# Side-chain substitutions in a nanobody directed at Sm D2

A β-strand offers a binder backbone hydrogen bonds, but almost any sequence can supply those, so recognition also requires side chains suited to the surrounding surface. This is the problem posed by Sm D2, a small nuclear ribonucleoprotein subunit from Lotharella, where a largely hydrophobic strand lies among helical, loop and charged residues. All structures and effects described here are computed, and none has experimental confirmation.

Target sequence: MDDNNSKFGSGPFILLKKSLTASAKIYVLTNDHHKFTGYLRSFDKHCNLIIENVTEIWHEKKKNNKKIITKEKYSPIIFLRGDTIIIVSKFHAN

Starting nanobody: QVQLVESGGGLVQAGGSLRLSCAASGNYLIIIEMGWYRQAPGKQRELVAAISLFGSTKYADSVKGRFTLSRDNAKNTVYLQMNSLKPEDTAVYYCNVGGGPEFWGQGTQVTVSS

Backbone model:
Amino acid sequence: MDDNNSKFGSGPFILLKKSLTASAKIYVLTNDHHKFTGYLRSFDKHCNLIIENVTEIWHEKKKNNKKIITKEKYSPIIFLRGDTIIIVSKFHAN
Amino acid sequence: QVQLVESGGGLVQAGGSLRLSCAASGNYLIIIEMGWYRQAPGKQRELVAAISLFGSTKYADSVKGRFTLSRDNAKNTVYLQMNSLKPEDTAVYYCNVGGGPEFWGQGTQVTVSS
């Protein structure tokens, strides 16, 4: 019944669990250099995440003019595979 | 804002040993992969060793058998034990999260004299 508390009450996921309980906004960096901000809904022992109200930001380089363009996408909910994640941190709006 | 702080660099004679450490601090919730890169003058930065939260490791061929990377998950600190050092190991060693561009330490100099 209380599986999430007993599974992650200690160990490397304890801070992530506290963020889930507090409904705090998080930041996620993935290995393709995409950045996601949103609210953590759930996670598992493989660090797979379900995140709500997500803003995704990344950068693309235009080959012809060497300009870097910032792209942005909103998703109401996303699933992120744990094997794509580099780091999850608390979101700070400055 | 996550900071990486390296320590343990210095000058050592060939055949000697050094132990580097890198501690993460700041507002992280979980860090999946941490590792060490190095850059010698005039050369590109290259991977030395990386270790995941789940225990998997990888090493550059040039350091296998001589360097050992370990991780304290509770402290988010990684340790690089460097044995049998060679002049070719001389470089600035950088701690990094995930091999990506965003999370680098300031670097620590390792110099191996003959």
């Amino acid at each position: 019944m209380d599986d999430n508390n007993s599974k992650f009450g200690s160990g490397p996921f304890i801070l992530l669990k506290k963020s889930l309980t507090a409904s705090a906004k998080i930041y996620v960096l993935t290995n393709d250099h995409h950045k996601f901000t949103g609210y953590l809904r759930s996670f598992d022992k493989h660090c797979n995440l379900i995140i709500e109200n997500v803003t995704e930001i990344w950068h693309e380089k235009k080959k012809n003019n060497k300009k870097i363009i910032t792209k942005e996408k909103y998703s109401p909910i996303i699933f992120l595979r744990g094997d794509t994640i580099i780091i999850v941190s608390k979101f700070h709006a400055n | 804002q996550v900071q990486l702080v390296e320590s343990g660099g210095g000058l050592v004679q060939a055949g000697g040993s050094l132990r580097l450490s890198c501690a993460a601090s700041g507002n992280y919730l979980i860090i999946i992969e941490m590792g060490w890169y190095r850059q010698a003058p005039g050369k590109q930065r290259e991977l030395v060793a990386a270790i995941s939260l789940f225990g998997s490791t990888k090493y550059a061929d040039s350091v296998k058998g001589r360097f050992t990377l370990s991780r304290d998950n509770a402290k988010n600190t990684v340790y690089l034990q460097m044995n049998s050092l060679k002049p070719e190991d001389t470089a600035v060693y950088y701690c990094n999260v995930g091999g990506g561009p965003e999370f680098w330490g300031q670097g620590t100099q390792v110099t191996v004299s003959s």

Numbering is sequential along each chain and follows no antibody scheme. In the starting model, the binder's CDR1 pairs with the target strand running from I86 to K90. CDR2 lies against target P12, F13 and H46, while CDR3 reaches target I86, I87, H33 and K35. Each variant makes one substitution in the running best, initially this starting design.

## N27→D

Against the running best, N27→D is predicted to leave binding about unchanged. In CDR1, aspartate keeps the backbone pairing with target K90 and the hydrogen bond to H92, but loses a further bond to the K90 backbone and the packing against H92. A negative charge beside the lysine brings no evident net gain, and N27 stays.

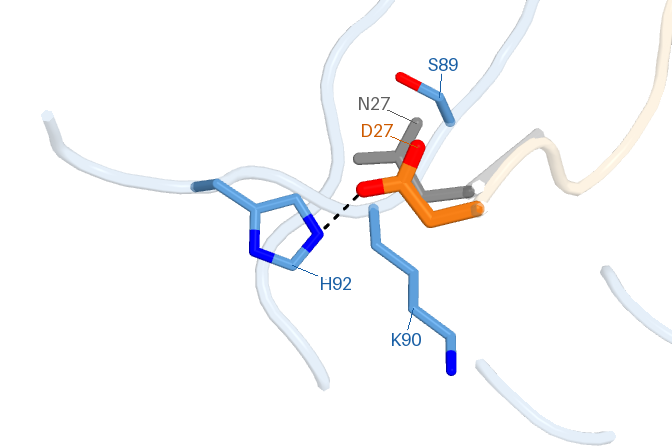
N27→D beside target S89, K90 and H92, with the old side chain in gray, the new one in orange and target residues in blue. Dashes in these pictures mark polar contacts in a single prediction; the text counts only contacts that most of the models share.

## V97→L

The modeled complex suggests that V97→L tightens binding. In CDR3, valine touches target I86 and I87, whereas leucine rests against I87 alone. The longer hydrophobic side chain may fit there more snugly, although the contacts do not explain the gain. This variant becomes the running best.

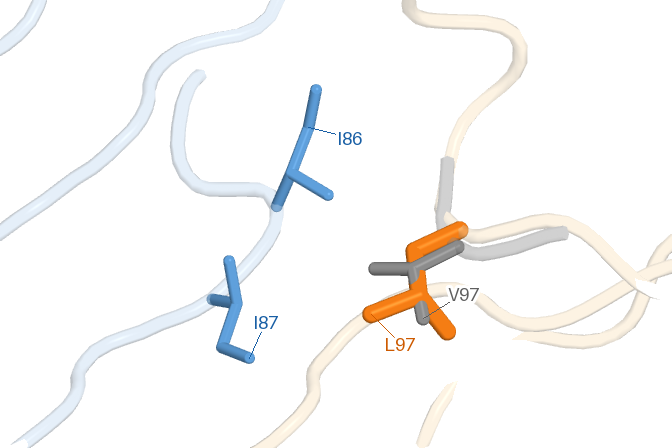
V97→L with target I86 and I87.

## I32→S

The I32→S substitution severely compromises predicted affinity. This CDR1 isoleucine lies against target C47, I85 and I86 and pairs with the I86 backbone. Serine keeps the pairing and adds hydrogen bonds to the I85 and I86 backbone, but packs only against I86, and the salt bridge from binder E102 to target K35 disappears. Polar bonds apparently cannot replace the hydrophobic fit.

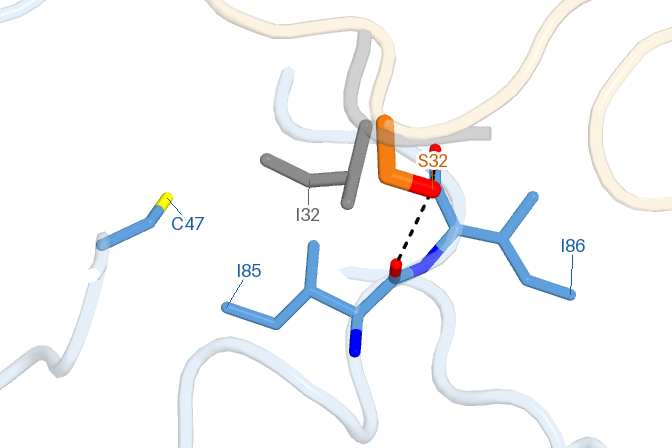
I32→S with target C47, I85 and I86.

## L53→P

The L53→P variant's computed affinity is far lower than that of the running best, in which this CDR2 leucine covers target P12 and F13. Proline might distort the loop or remove useful packing, but the variant cannot be placed reliably on the target, so the cause remains uncertain.

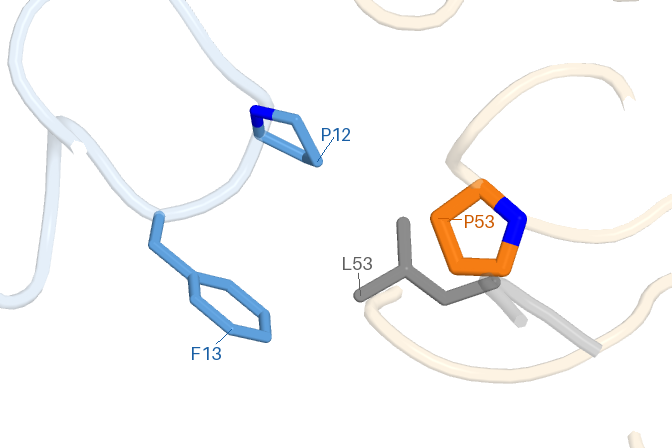
L53→P with target P12 and F13.

## I32→F

With I32→F installed, the nanobody is expected to be a far inferior binder. Phenylalanine preserves the contacts with target I86 but loses C47 and I85, and the E102 salt bridge to target K35 again breaks. Hydrophobicity alone seems insufficient, perhaps because a flat ring cannot sit as isoleucine does.

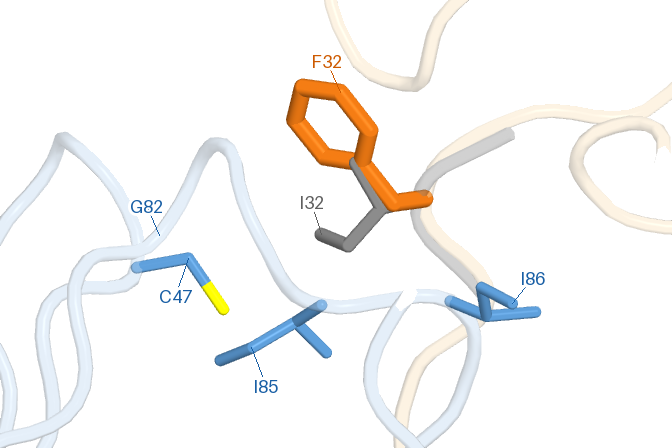
I32→F with target C47, G82, I85 and I86.

## L29→F

L29→F is predicted to leave binding much as it is. Like leucine, phenylalanine at this CDR1 position nestles among target L15, L16, S19, I26, V88, S89 and K90 and pairs with the V88 backbone. This broad pocket appears to have room for a ring without rewarding it, and leucine is retained.

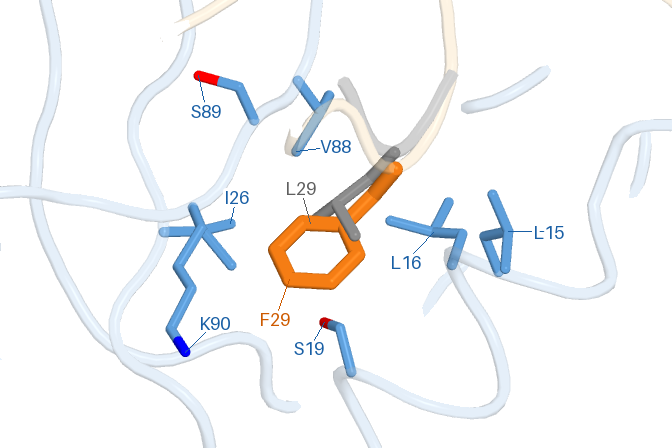
L29→F with target L15, L16, S19, I26, V88, S89 and K90.

## L97→P

The model suggests that L97→P loosens binding. Proline gives up target I87 and only grazes I86. Binder E102 also loses its salt bridge, and binder F103 leaves target L29, which suggests that the substitution disturbs the rest of CDR3.

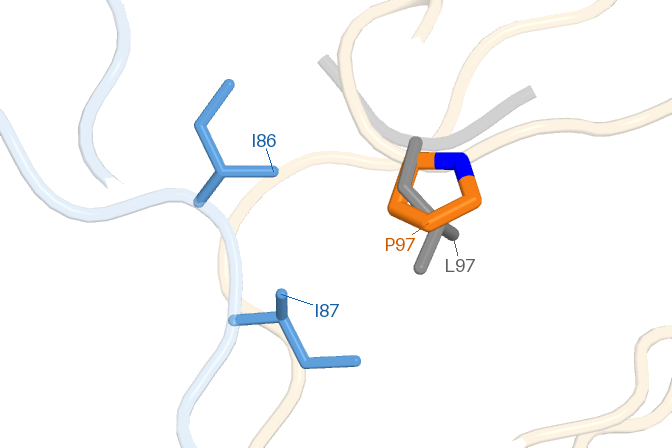
L97→P with target I86 and I87.

## I30→L

The I30→L substitution reduces predicted affinity. Both isomers, in CDR1, contact target F13, C47 and V88 and pair with the V88 backbone, so local contacts do not explain the decline. Elsewhere, binder F54 gains target C47 while binder L97 loses target I87, hinting that the altered shape shifts the fit.

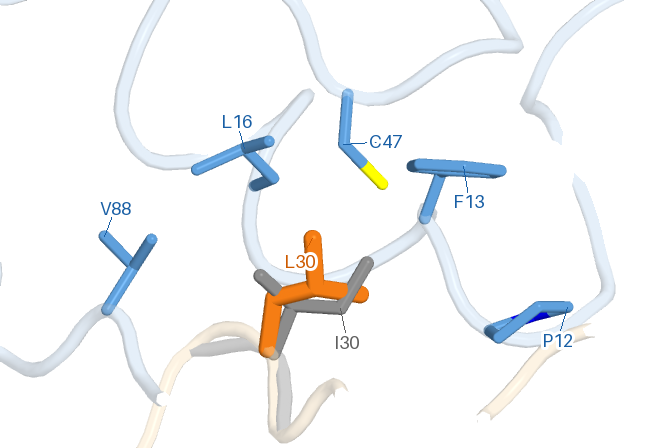
I30→L with target P12, F13, L16, C47 and V88.

## I32→V

The I32→V variant's computed affinity is about the same as that of the running best. Valine no longer reaches target C47, but retains I85, I86 and the backbone pairing. Set beside serine and phenylalanine, it suggests that a compact, β-branched hydrocarbon against I85 matters more than contact with C47. Isoleucine stays.

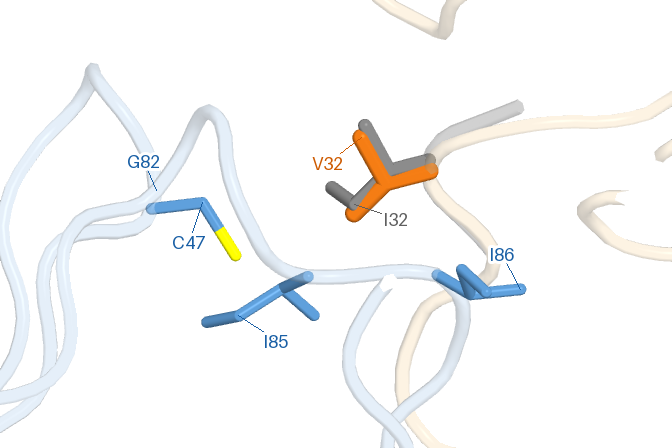
I32→V with target C47, G82, I85 and I86.

## L53→Q

With L53→Q installed, the nanobody is expected to bind far more weakly. Glutamine still touches target P12 but loses F13, and neighboring binder F54 separates from target H46. A polar amide is probably a poor cover for this nonpolar patch.

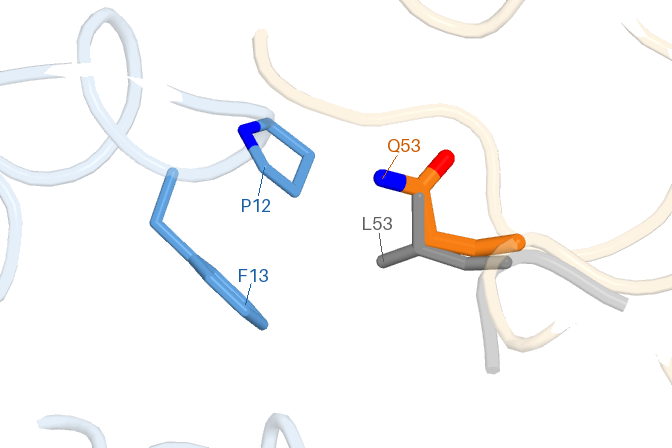
L53→Q with target P12 and F13.

## L97→K

L97→K is predicted to make a much poorer binder. Lysine touches both target I86 and I87, but brings a charge to a hydrophobic surface. Binder F103 loses target L29 and I87, and the E102 salt bridge breaks, so the cost may be spread across CDR3.

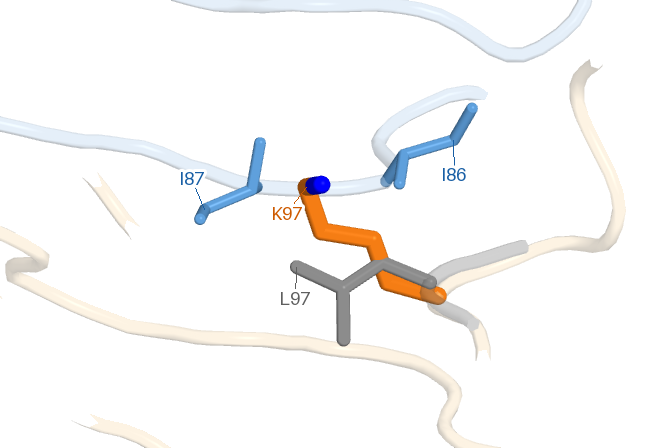
L97→K with target I86 and I87.

## G98→L

The modeled complex suggests that G98→L greatly loosens binding. Like glycine, leucine at this CDR3 position only brushes target I86. Binder L97 gains target I86 and binder P101 gains target L29, but F103 loses its packing and E102 its salt bridge. The loop may depend on glycine's small size or conformational freedom.

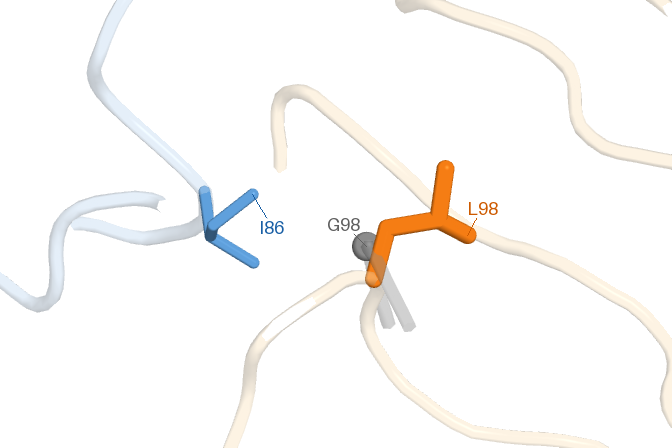
G98→L with target I86.

## I32→W

The I32→W substitution sharply lowers predicted affinity. Tryptophan keeps the backbone pairing with target I86 yet loses the packing against C47, I85 and I86, while binder L97 loses target I87. As with phenylalanine, the ring seems too bulky to settle into this site.

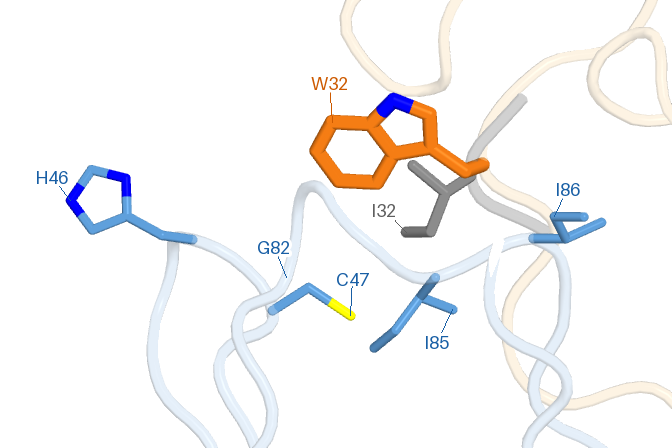
I32→W with target H46, C47, G82, I85 and I86.

## I30→T

The I30→T variant's computed affinity is lower than that of the running best. Threonine retains target F13, V88 and the backbone pairing, but falls short of C47. Since leucine is hydrophobic and threonine β-branched, and both fare worse, the position may need isoleucine's combination of these properties.

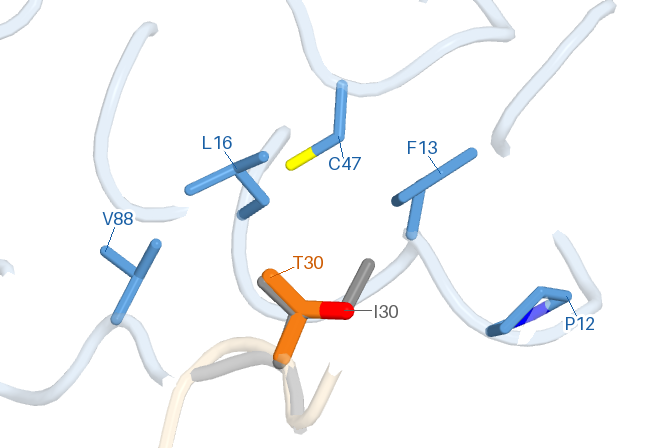
I30→T with target P12, F13, L16, C47 and V88.

## I32→D

With I32→D installed, the nanobody is expected to be a much weaker binder. Of the isoleucine's contacts, only the backbone pairing with target I86 survives. A carboxylate is probably costly to desolvate here and, like serine and the aromatics, it fails to pack against target I85.

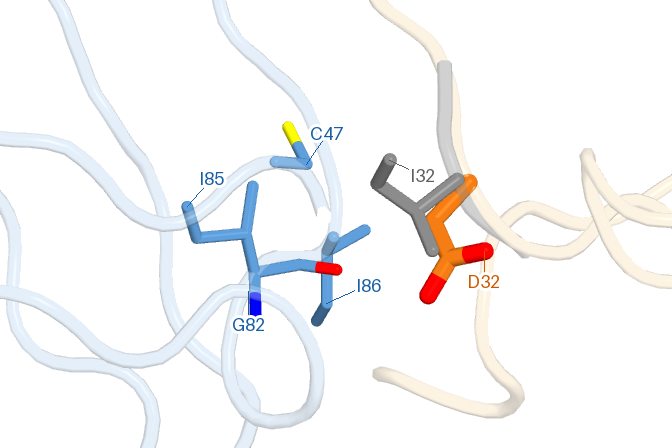
I32→D with target C47, G82, I85 and I86.

## I31→A

I31→A is predicted to leave a far poorer binder. This CDR1 isoleucine rests on target I87, whereas alanine makes only marginal contact with I86 and I87. Binder L29 also loses target I26, and binder I32 its packing against target I86, suggesting that I31 helps to seat its neighbors.

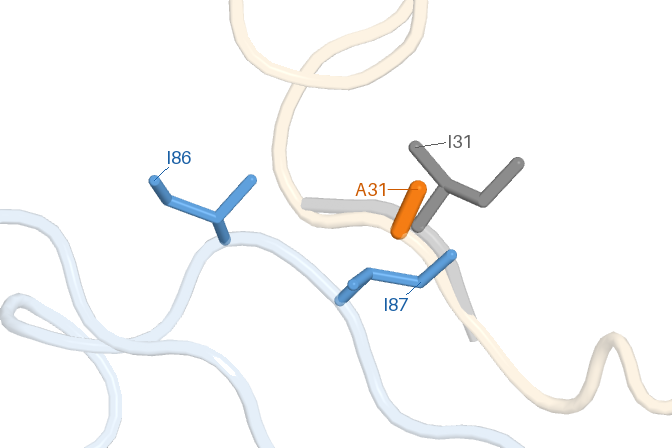
I31→A with target I86 and I87.

## L29→N

The model suggests that L29→N loosens binding. Asparagine forms hydrogen bonds to target S19 and the backbone of L15 and K90, but gives up packing against S19, I26 and K90. Given that phenylalanine is tolerated, filling this pocket with nonpolar bulk appears to be worth more than the new bonds.

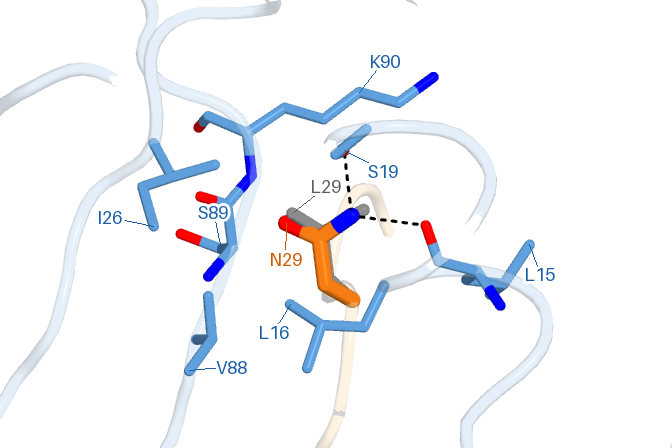
L29→N with target L15, L16, S19, I26, V88, S89 and K90.

## G100→Y

The G100→Y substitution boosts predicted affinity. Where this CDR3 glycine scarcely reaches target H33, tyrosine lies against target L29, T30, H33 and K35 and hydrogen-bonds to the backbone of T30 and H34. Binder G98 gains a backbone hydrogen bond to target H33, and binder E33 gains contact with target I86. Covering this mixed surface with a ring and a hydroxyl plausibly outweighs what is lost: binder F103's contact with target I87 and a bond from binder N27 to the target's K90 backbone. This variant becomes the running best.

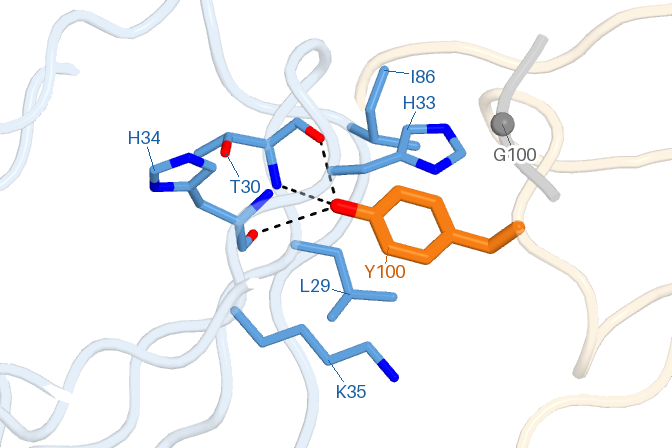
G100→Y with target L29, T30, H33, H34, K35 and I86.

## L97→T

The L97→T variant's computed affinity is far lower than that of the running best, which now carries Y100. Threonine loses target I87 and merely skims I86. In CDR1, Y28 loses target I87, and E33 loses its packing and backbone pairing with target I86. Together with the earlier variants, this suggests that position 97 needs a hydrophobic side chain with leucine's reach.

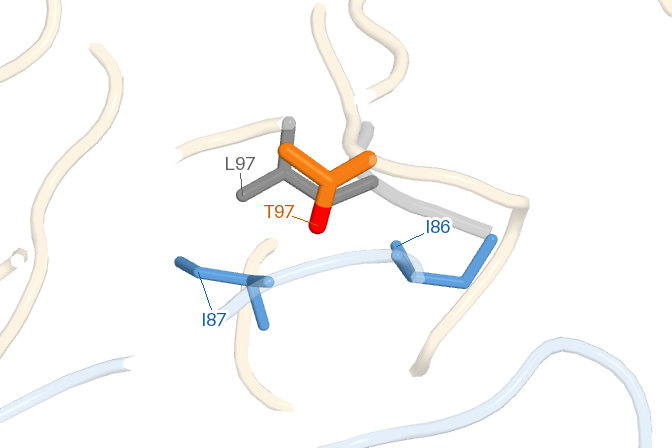
L97→T with target I86 and I87.

## The resulting design and the target's preferences

The best design overall carries V97→L and G100→Y. Its interface is modeled with confidence, and it is predicted to bind far better than the starting nanobody.

Final sequence: QVQLVESGGGLVQAGGSLRLSCAASGNYLIIIEMGWYRQAPGKQRELVAAISLFGSTKYADSVKGRFTLSRDNAKNTVYLQMNSLKPEDTAVYYCNLGGYPEFWGQGTQVTVSS

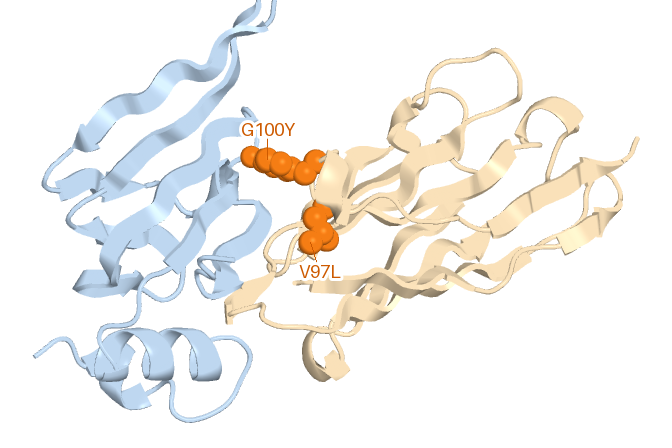
The whole final complex, with the target in pale blue, the binder in pale orange and the substituted side chains as orange spheres.

The predictions favor a CDR1 that pairs with the target's I86–K90 strand and presents closely fitted hydrophobic side chains. On the binder, position 29 takes leucine or phenylalanine, positions 30 and 31 prefer isoleucine among the residues tried, and position 32 needs isoleucine or valine against target I85 and I86. Position 27 accepts asparagine or aspartate. In CDR2, leucine at 53 suits the patch around target P12. In CDR3, the predictions favor leucine at 97 against target I87, glycine at 98, and tyrosine at 100 to cover the surface around target H33.

They disfavor polar or charged replacements at the hydrophobic positions, even when new hydrogen bonds form, as well as proline at 53 or 97, aromatic rings at 32, truncation at 31 and bulk at 98. In these models, backbone pairing alone is not enough, and added size pays only where the target offers a surface to receive it.